Editing a nanobody against a helix-turn-helix domain protein

An aspartate near the end of a helix distinguishes this site on the target, a helix-turn-helix domain protein: the nanobody's CDR2 loop cradles it with backbone hydrogen bonds. All structures and outcomes here are computed, judged at a modelled interface rather than measured.

Target sequence: MTIGKRIREVRLQNDMSLRDFAELIEVTDTAVMEWEKGISNIPFVCAIEIADRFDVKLNWLAGLED

Starting nanobody (VHH): QVQLQESGGGLVQPGGSLRLSCAASGLDVSTNGMGWFRQAPGKEREFVAMIGRILGRTDYADSVKGRFTISRDNGKNTVYLQMDSLKPEDTAVYYCAARTRFGGSPYRPEGVDSWGQGTQVTVSS

Structure prediction before any mutation:
Amino acid sequence: MTIGKRIREVRLQNDMSLRDFAELIEVTDTAVMEWEKGISNIPFVCAIEIADRFDVKLNWLAGLED
Amino acid sequence: QVQLQESGGGLVQPGGSLRLSCAASGLDVSTNGMGWFRQAPGKEREFVAMIGRILGRTDYADSVKGRFTISRDNGKNTVYLQMDSLKPEDTAVYYCAARTRFGGSPYRPEGVDSWGQGTQVTVSS
């Protein structure tokens, strides 16, 4: 599962639109869409924000663990 | 083993304030996800507030945003919920919640692996 698919999984598990998710972590919804589709790479600090707010392991989000 | 004990509930008039406390034992509030849920009669237990285990980021239900503040005191191993501008619709049993495992959602009861016994908050004129 790609990093982008894992970001999408976290967002959808929490019933959030791109806009709601982006607003929570203080980025644009375009940035989140591009991460999810693999168009651009998520910055490391944004991955930490997701891991902190949604209680997921950073290594799992990064694709280093199942 | 893990025990969460809430206190600070009570009866208050609309517009009033209460501060709930959740004293933890058997876990460290500084390294685990912590939060508050509430349950009104005849309704499901609903998310109120959370504080993250890495950066301490907070989030709130839309219905309480701007009125409630979650915080923690690592030295006392205690989590707080400051509730201001209370409304009758805030009437519920409030539960402290701990997430010691990863996965699931901090917004859903299913992701909570330790609950307190609850404290009643009643807002009535």
């Amino acid at each position: 599962m790609t990093i982008g698919k894992r970001i999408r999984e976290v967002r959808l598990q929490n019933d959030m639109s791109l806009r709601d998710f982006a607003e929570l972590i203080e980025v644009t919804d375009t940035a989140v869409m591009e991460w999810e589709k693999g168009i651009s790479n998520i910055p490391f600090v944004c991955a930490i924000e997701i891991a902190d707010r949604f209680d997921v392991k950073l290594n799992w989000l990064a694709g280093l663990e199942d | 083993q893990v025990q969460l004990q809430e206190s600070g509930g009570g009866l208050v008039q609309p517009g009033g304030s209460l501060r709930l406390s959740c004293a933890a034992s058997g876990l460290d509030v500084s390294t685990n996800g912590m939060g508050w849920f509430r349950q009104a009669p005849g309704k499901e237990r609903e998310f109120v507030a959370m504080i993250g285990r890495i950066l301490g980021r907070t989030d709130y239900a839309d219905s309480v945003k701007g009125r409630f503040t979650i915080s923690r005191d690592n030295g006392k191993n205690t989590v707080y919920l400051q509730m201001d501008s209370l409304k009758p619709e805030d009437t519920a049993v409030y539960y402290c919640a701990a997430r010691t495992r990863f996965g699931g959602s901090p917004y859903r009861p299913e992701g909570v692996d330790s609950w307190g016994q609850g404290t009643q908050v009643t807002v009535s004129s």

Numbering is sequential along each chain and follows no antibody scheme. The aspartate is target D52, and the binder's CDR3 lies nearby, against target Q13 to M16 and F54 to K57. Each round edits the incumbent, the best nanobody so far.

1. Q: G52Y+T58S+R101W changes binder G52 and T58 in CDR2 and R101 in CDR3. G52 grazes target D52, the T58 backbone hydrogen-bonds to target R53, and R101 brushes target D55. Is predicted binding better or worse than the incumbent's? A: Worse, and no reliable pose emerges. Tyrosine may crowd the loop around target D52, but the edits cannot be separated.

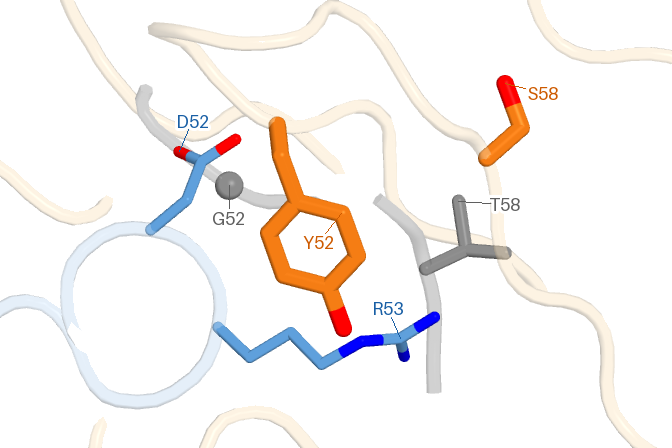
G52Y and T58S beside target D52 and R53, with old side chains gray, new ones orange and target residues blue. Throughout, dashed lines are the polar contacts of just the one model drawn; the text follows the consensus of the predictions, so the two can differ.

2. Q: R53L replaces a CDR2 arginine that forms a salt bridge with target D55 and a backbone hydrogen bond to target D52. Is it expected to bind worse? A: Yes, worse, with its placement uncertain. Leucine keeps the backbone but has no charge, so losing the salt bridge is the likely cost.

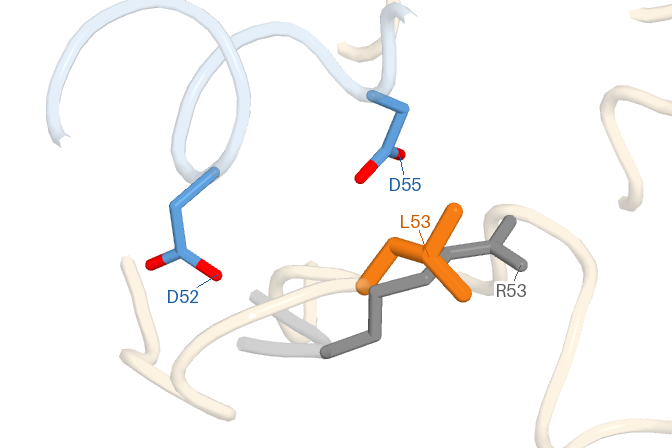
R53L beside target D52 and D55.

3. Q: Binder I54, in CDR2, rests against target A51 and D52, its backbone bonding to the latter. Claim: I54N is a better predicted binder. Agree or disagree? A: Disagree; it is predicted to bind worse. Its contacts are unresolved, but polar asparagine probably substitutes poorly for a hydrophobic side chain lying on the helix.

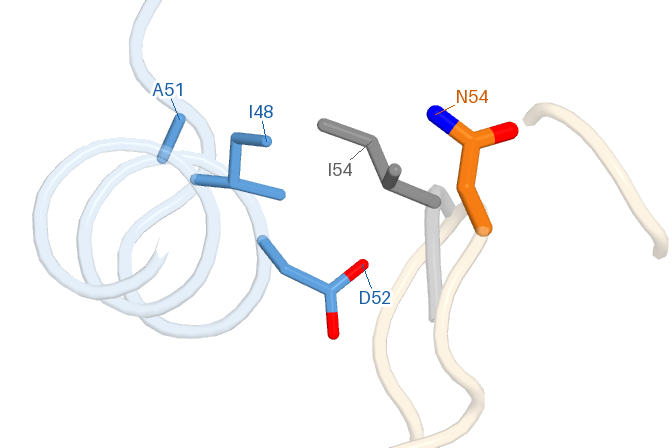
I54N with target I48, A51 and D52.

4. Q: I54L+R99A+P106L alters that same isoleucine, the CDR3 arginine paired with target D55, and the proline resting on target F54. Does modelled binding improve or drop? A: It drops, leaving no dependable pose. A lost salt bridge, a looser CDR3 or leucine's different branching could each be responsible.

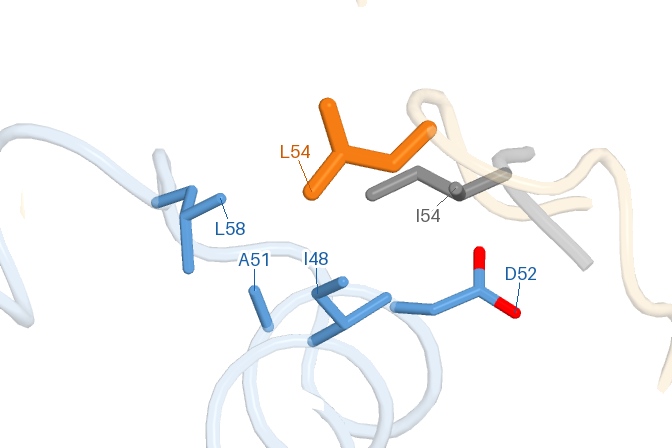
I54L with target I48, A51, D52 and L58.

5. Q: G52F puts a ring on the binder glycine that skims target D52. Is binding predicted to suffer? A: Yes, it comes out worse, and the binder cannot be placed with confidence. This lone edit suggests that the position has little room, or needs glycine's backbone freedom, which also fits round 1.

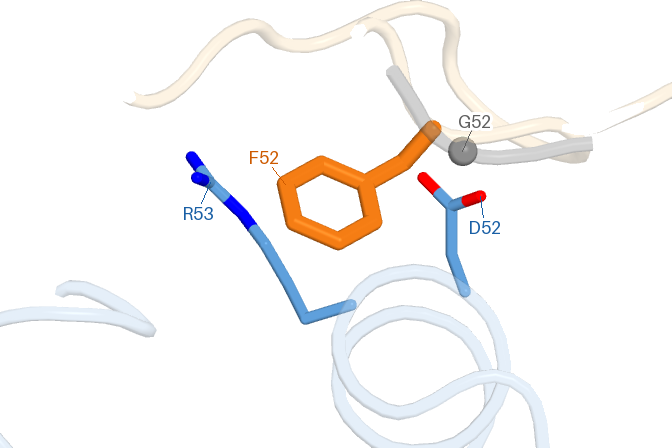
G52F beside target D52 and R53.

6. Q: R53K+F102Y+Y107F changes the CDR2 arginine paired with target D55, the CDR3 ring lying along target D55, V56 and K57, and the ring against target M16 and F54. Claim: predicted binding improves. Agree? A: Disagree; it worsens, with no trustworthy pose. Lysine may not reproduce arginine's salt-bridge geometry, though none of these conservative edits is tested alone.

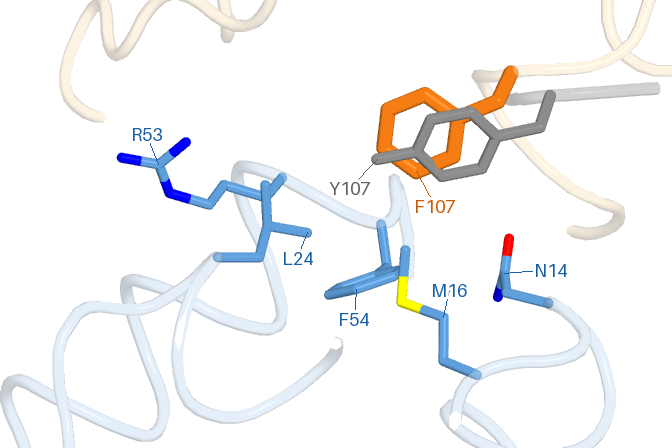
Y107F among target N14, M16, L24, R53 and F54.

7. Q: F102R+S105A+R108Y replaces the ring along target D55 to K57, the serine hydrogen-bonded to target N14, and the arginine that engages target D15 and the Q13 backbone. Is expected binding better or worse? A: Worse, and the new contacts are unknown. The variant gives up an aromatic surface, a hydroxyl and a salt bridge together, and any of them might matter.

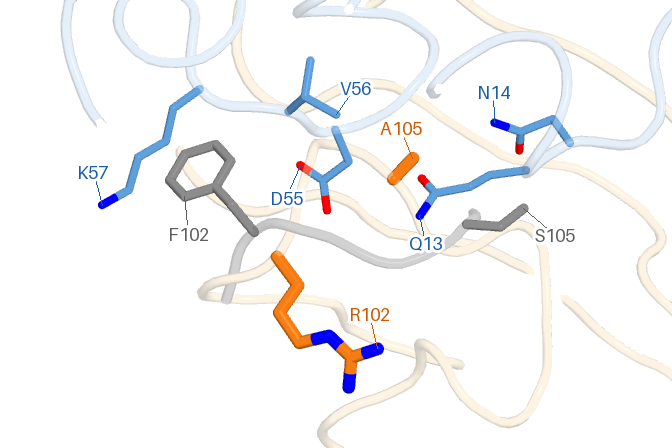
F102R and S105A, overlaid on the earlier pose, with target Q13, N14, D55, V56 and K57.

8. Q: I54F+G56F+S105G enlarges the isoleucine on target A51 and D52 and a CDR2 glycine grazing target D52, and removes the serine bonded to target N14. Is it predicted to bind worse? A: Yes, and no clear binding arrangement emerges. The added rings may overfill the CDR2 turn, although the serine's loss could contribute.

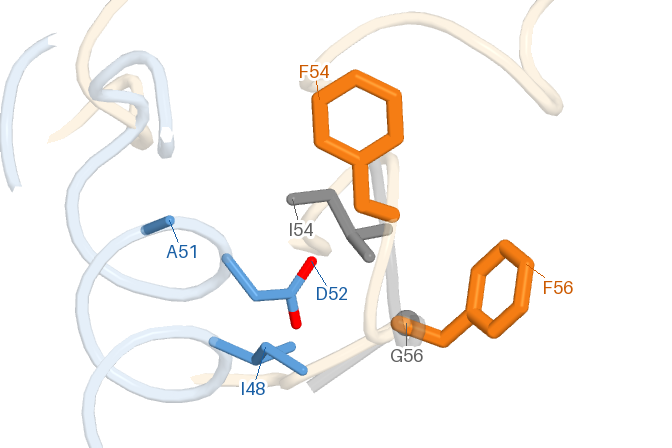
I54F and G56F, overlaid on the earlier pose, with target I48, A51 and D52.

9. Q: G56N+G104N+S105N puts asparagine in place of the glycine near target D52, the glycine brushing target Q13 and F54, and the serine bonded to target N14. Claim: modelled binding improves. Agree? A: Disagree; it declines. No pose is firm enough to explain why, but both loops may need small residues where they approach the target.

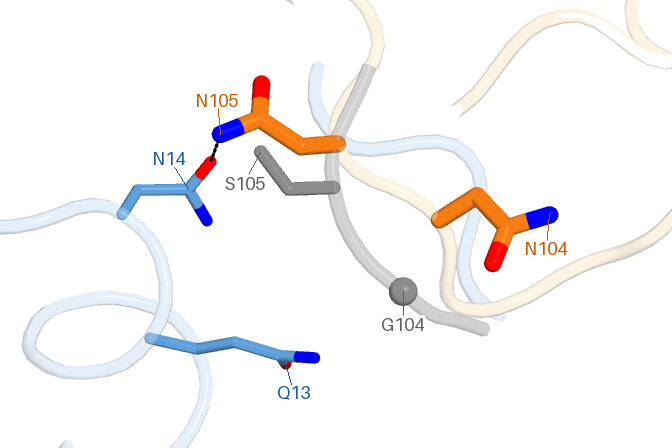
S105N and G104N beside target Q13 and N14.

10. Q: Y107R exchanges the CDR3 ring against target M16 and F54 for a flexible, positive side chain. Is predicted binding better or worse? A: Better, and this variant becomes the incumbent. The arginine itself only grazes target M16 and L24. Elsewhere, the binder's backbone gains hydrogen bonds from G103 to target Q13, and from G104 to target N14 and the D55 backbone. Binder R99 stops pressing on target D55, and binder S105 loses its bond to target N14. The benefit probably comes from CDR3 settling differently, more than from the arginine's own contacts.

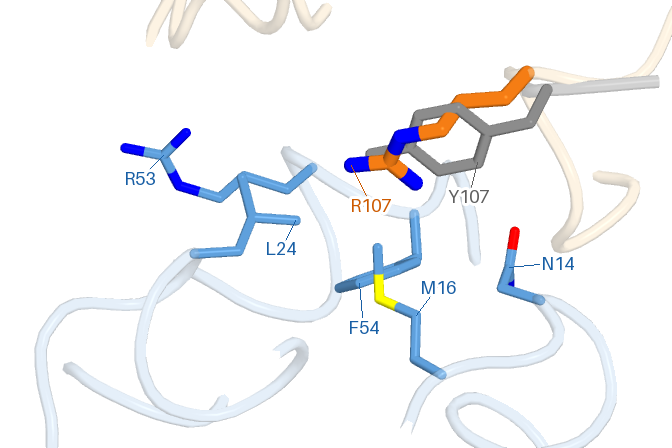
Y107R among target N14, M16, L24, R53 and F54.

11. Q: R99G+S105A+R107H changes an arginine now just brushing target D55, a serine now bonded to target Q13, and the new arginine near target M16 and L24. Is it expected to bind worse? A: Yes, far worse, with no credible pose. Even lightly contacting residues may support CDR3's shape or offer favorable charge, but the blame cannot be assigned to one edit.

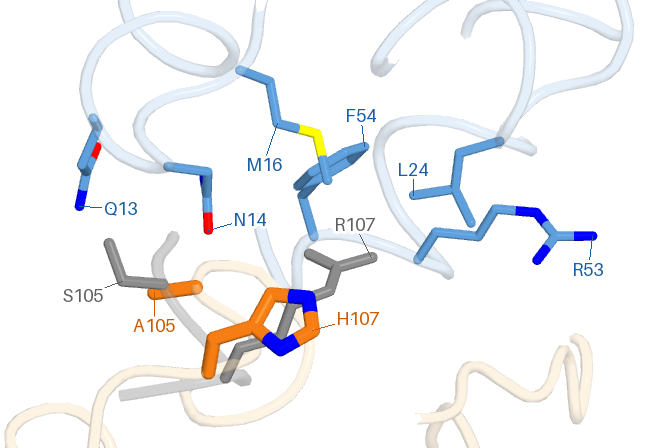
S105A and R107H, overlaid on the earlier pose, with target Q13, N14, M16, L24, R53 and F54.

12. Q: F102W enlarges the binder ring lying along target D55, V56 and K57. Claim: it is a better predicted binder. Agree? A: Disagree; it is about equal, so the incumbent keeps phenylalanine. Tryptophan covers the same target residues, suggesting that this stretch accepts a larger aromatic face without rewarding it.

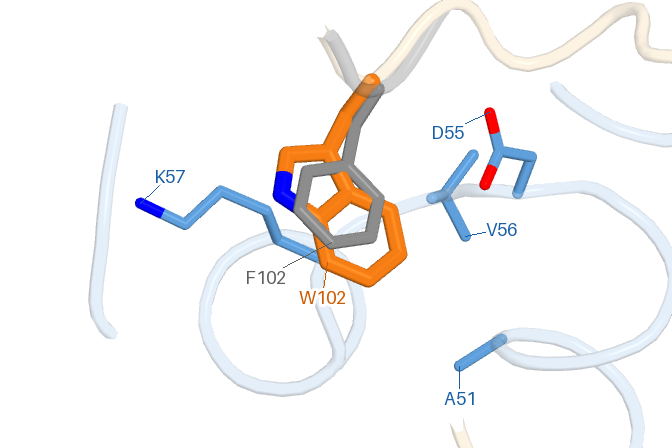
F102W with target A51, D55, V56 and K57.

13. Q: G103L adds a side chain to the CDR3 glycine whose backbone bonds to target Q13 and to the backbone of target D55. Does computed binding improve or drop? A: It drops sharply, and the pose becomes uncertain. Backbone pairing requires a close approach, which leucine may obstruct either directly or by reshaping the loop.

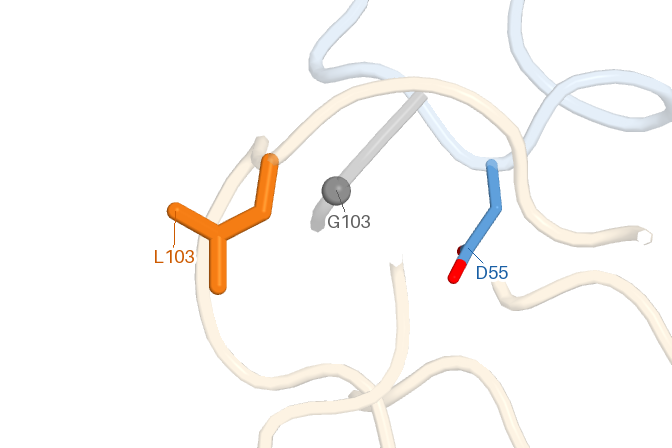
G103L beside target D55.

14. Q: G56R+F102W+P106F changes a glycine whose backbone now bonds to target D52, the ring along target D55 to K57, and the proline on target F54 and D55. Is it predicted to bind worse? A: Yes, far worse, with no settled placement. Since F102W alone is about neutral, suspicion falls on G56R, P106F or the combination, perhaps because bulky replacements distort the turns.

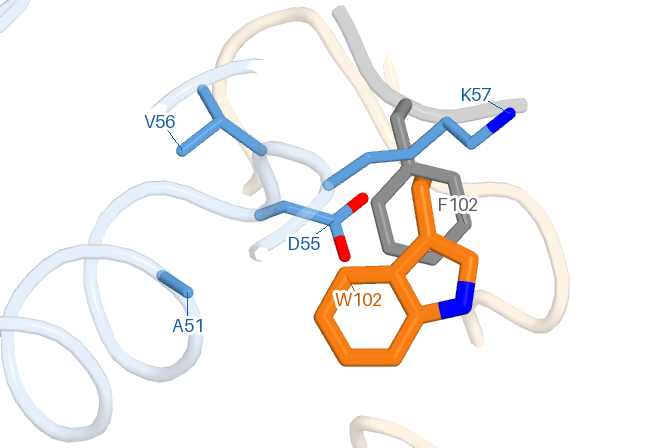
F102W with target A51, D55, V56 and K57.

15. Q: G52E places an acidic side chain on the binder glycine that lightly touches target D52. Claim: predicted binding improves. Agree? A: Disagree; it is far worse, and its contacts cannot be established. Repulsion from target D52 is plausible, but uncharged phenylalanine also fares poorly here, so the common explanation is probably added bulk or the loss of glycine's flexibility.

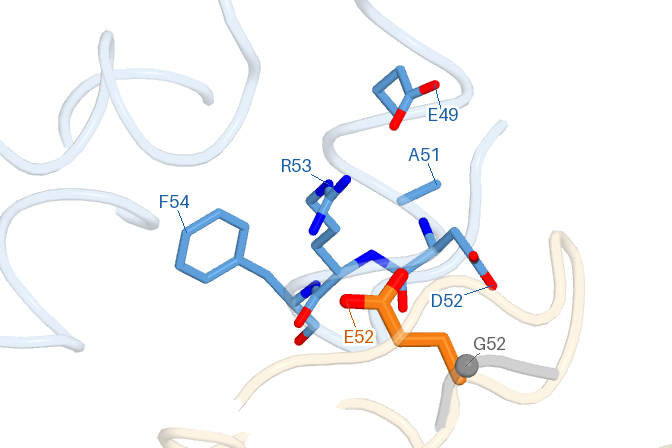
G52E, overlaid on the earlier pose, with target E49, A51, D52, R53 and F54.

16. Q: L55N replaces the CDR2 leucine that lies against target I48 and D52 and bonds to the latter through its backbone. Is expected binding better or worse? A: Much worse, without a reliable pose. Asparagine is similar in size but polar, so the likely loss is hydrophobic contact with target I48, echoing round 3 at the neighboring position.

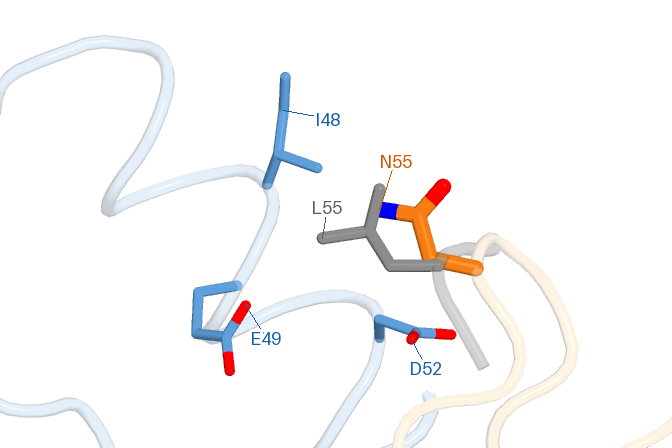
L55N with target I48, E49 and D52.

17. Q: D59T+R101D+F102Y changes a CDR2 aspartate grazing target L24, the arginine brushing target D55, and the ring along target D55 to K57. Is it predicted to bind worse? A: No, far better, and all three edits join Y107R in the incumbent. Binder T59 sits against target L24, Y102 keeps the ring's contacts, and D101 has no steady partner. Binder R99 again presses on target D55 and bonds to its backbone, while binder S105 regains its bond to target N14. Binder G103 loses its bonds to target Q13 and D55, and G104 its bond to target N14. Threonine may suit a leucine neighbor better than charged aspartate does, and the other edits may reposition CDR3, but none can be credited alone.

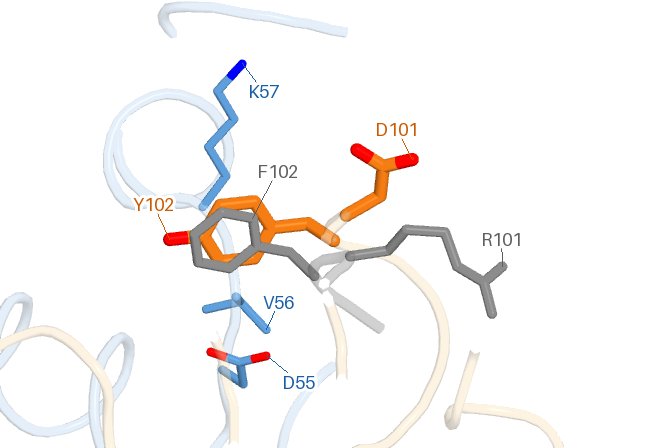
F102Y and R101D with target D55, V56 and K57.

18. Q: Y102E swaps the binder tyrosine along target D55, V56 and K57 for glutamate. Claim: modelled binding improves. Agree? A: Disagree; it falls steeply, with no convincing pose. Glutamate could in principle pair with target K57, but it removes the aromatic surface and brings negative charge near target D55, which probably matters more.

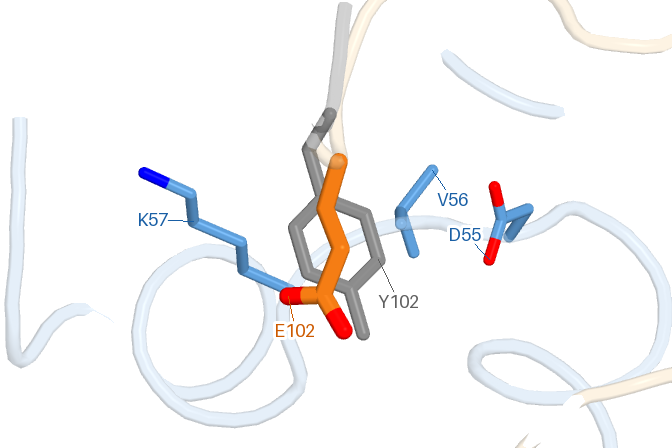
Y102E with target D55, V56 and K57.

The best design overall is the round 17 variant, D59T+R101D+F102Y+Y107R relative to the start. It is predicted to bind far better than the starting nanobody, though confidence in its modelled interface is only moderate.

Final sequence: QVQLQESGGGLVQPGGSLRLSCAASGLDVSTNGMGWFRQAPGKEREFVAMIGRILGRTTYADSVKGRFTISRDNGKNTVYLQMDSLKPEDTAVYYCAARTDYGGSPRRPEGVDSWGQGTQVTVSS

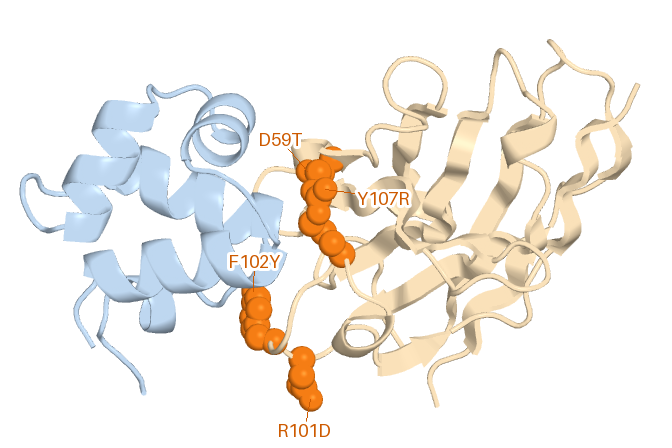
The whole final complex, with the target pale blue, the binder pale orange and side chains that differ from the start as orange spheres.

The predictions favor a binder whose CDR2 backbone wraps target D52. That loop does best with glycine at 52, hydrophobic I54 and L55 against the helix, and probably glycine at 56. Arginines meet the surrounding acids: binder R53 and R99 pair with target D55, R57 with target E49, and R108 with target D15. Of these, only binder R53 is tested alone.

In CDR3, the predictions favor an aromatic ring at binder 102, glycine at 103, and arginine over tyrosine at 107. Keeping binder G104, S105 and P106 is prudent, although the evidence comes from combined edits, and T59, D101 and Y102 are supported as a set. They argue against bulk at binder 52 or 103, polar replacements such as asparagine at 54 or 55, loss of the positive charge at 53, and an acid in place of the ring at 102.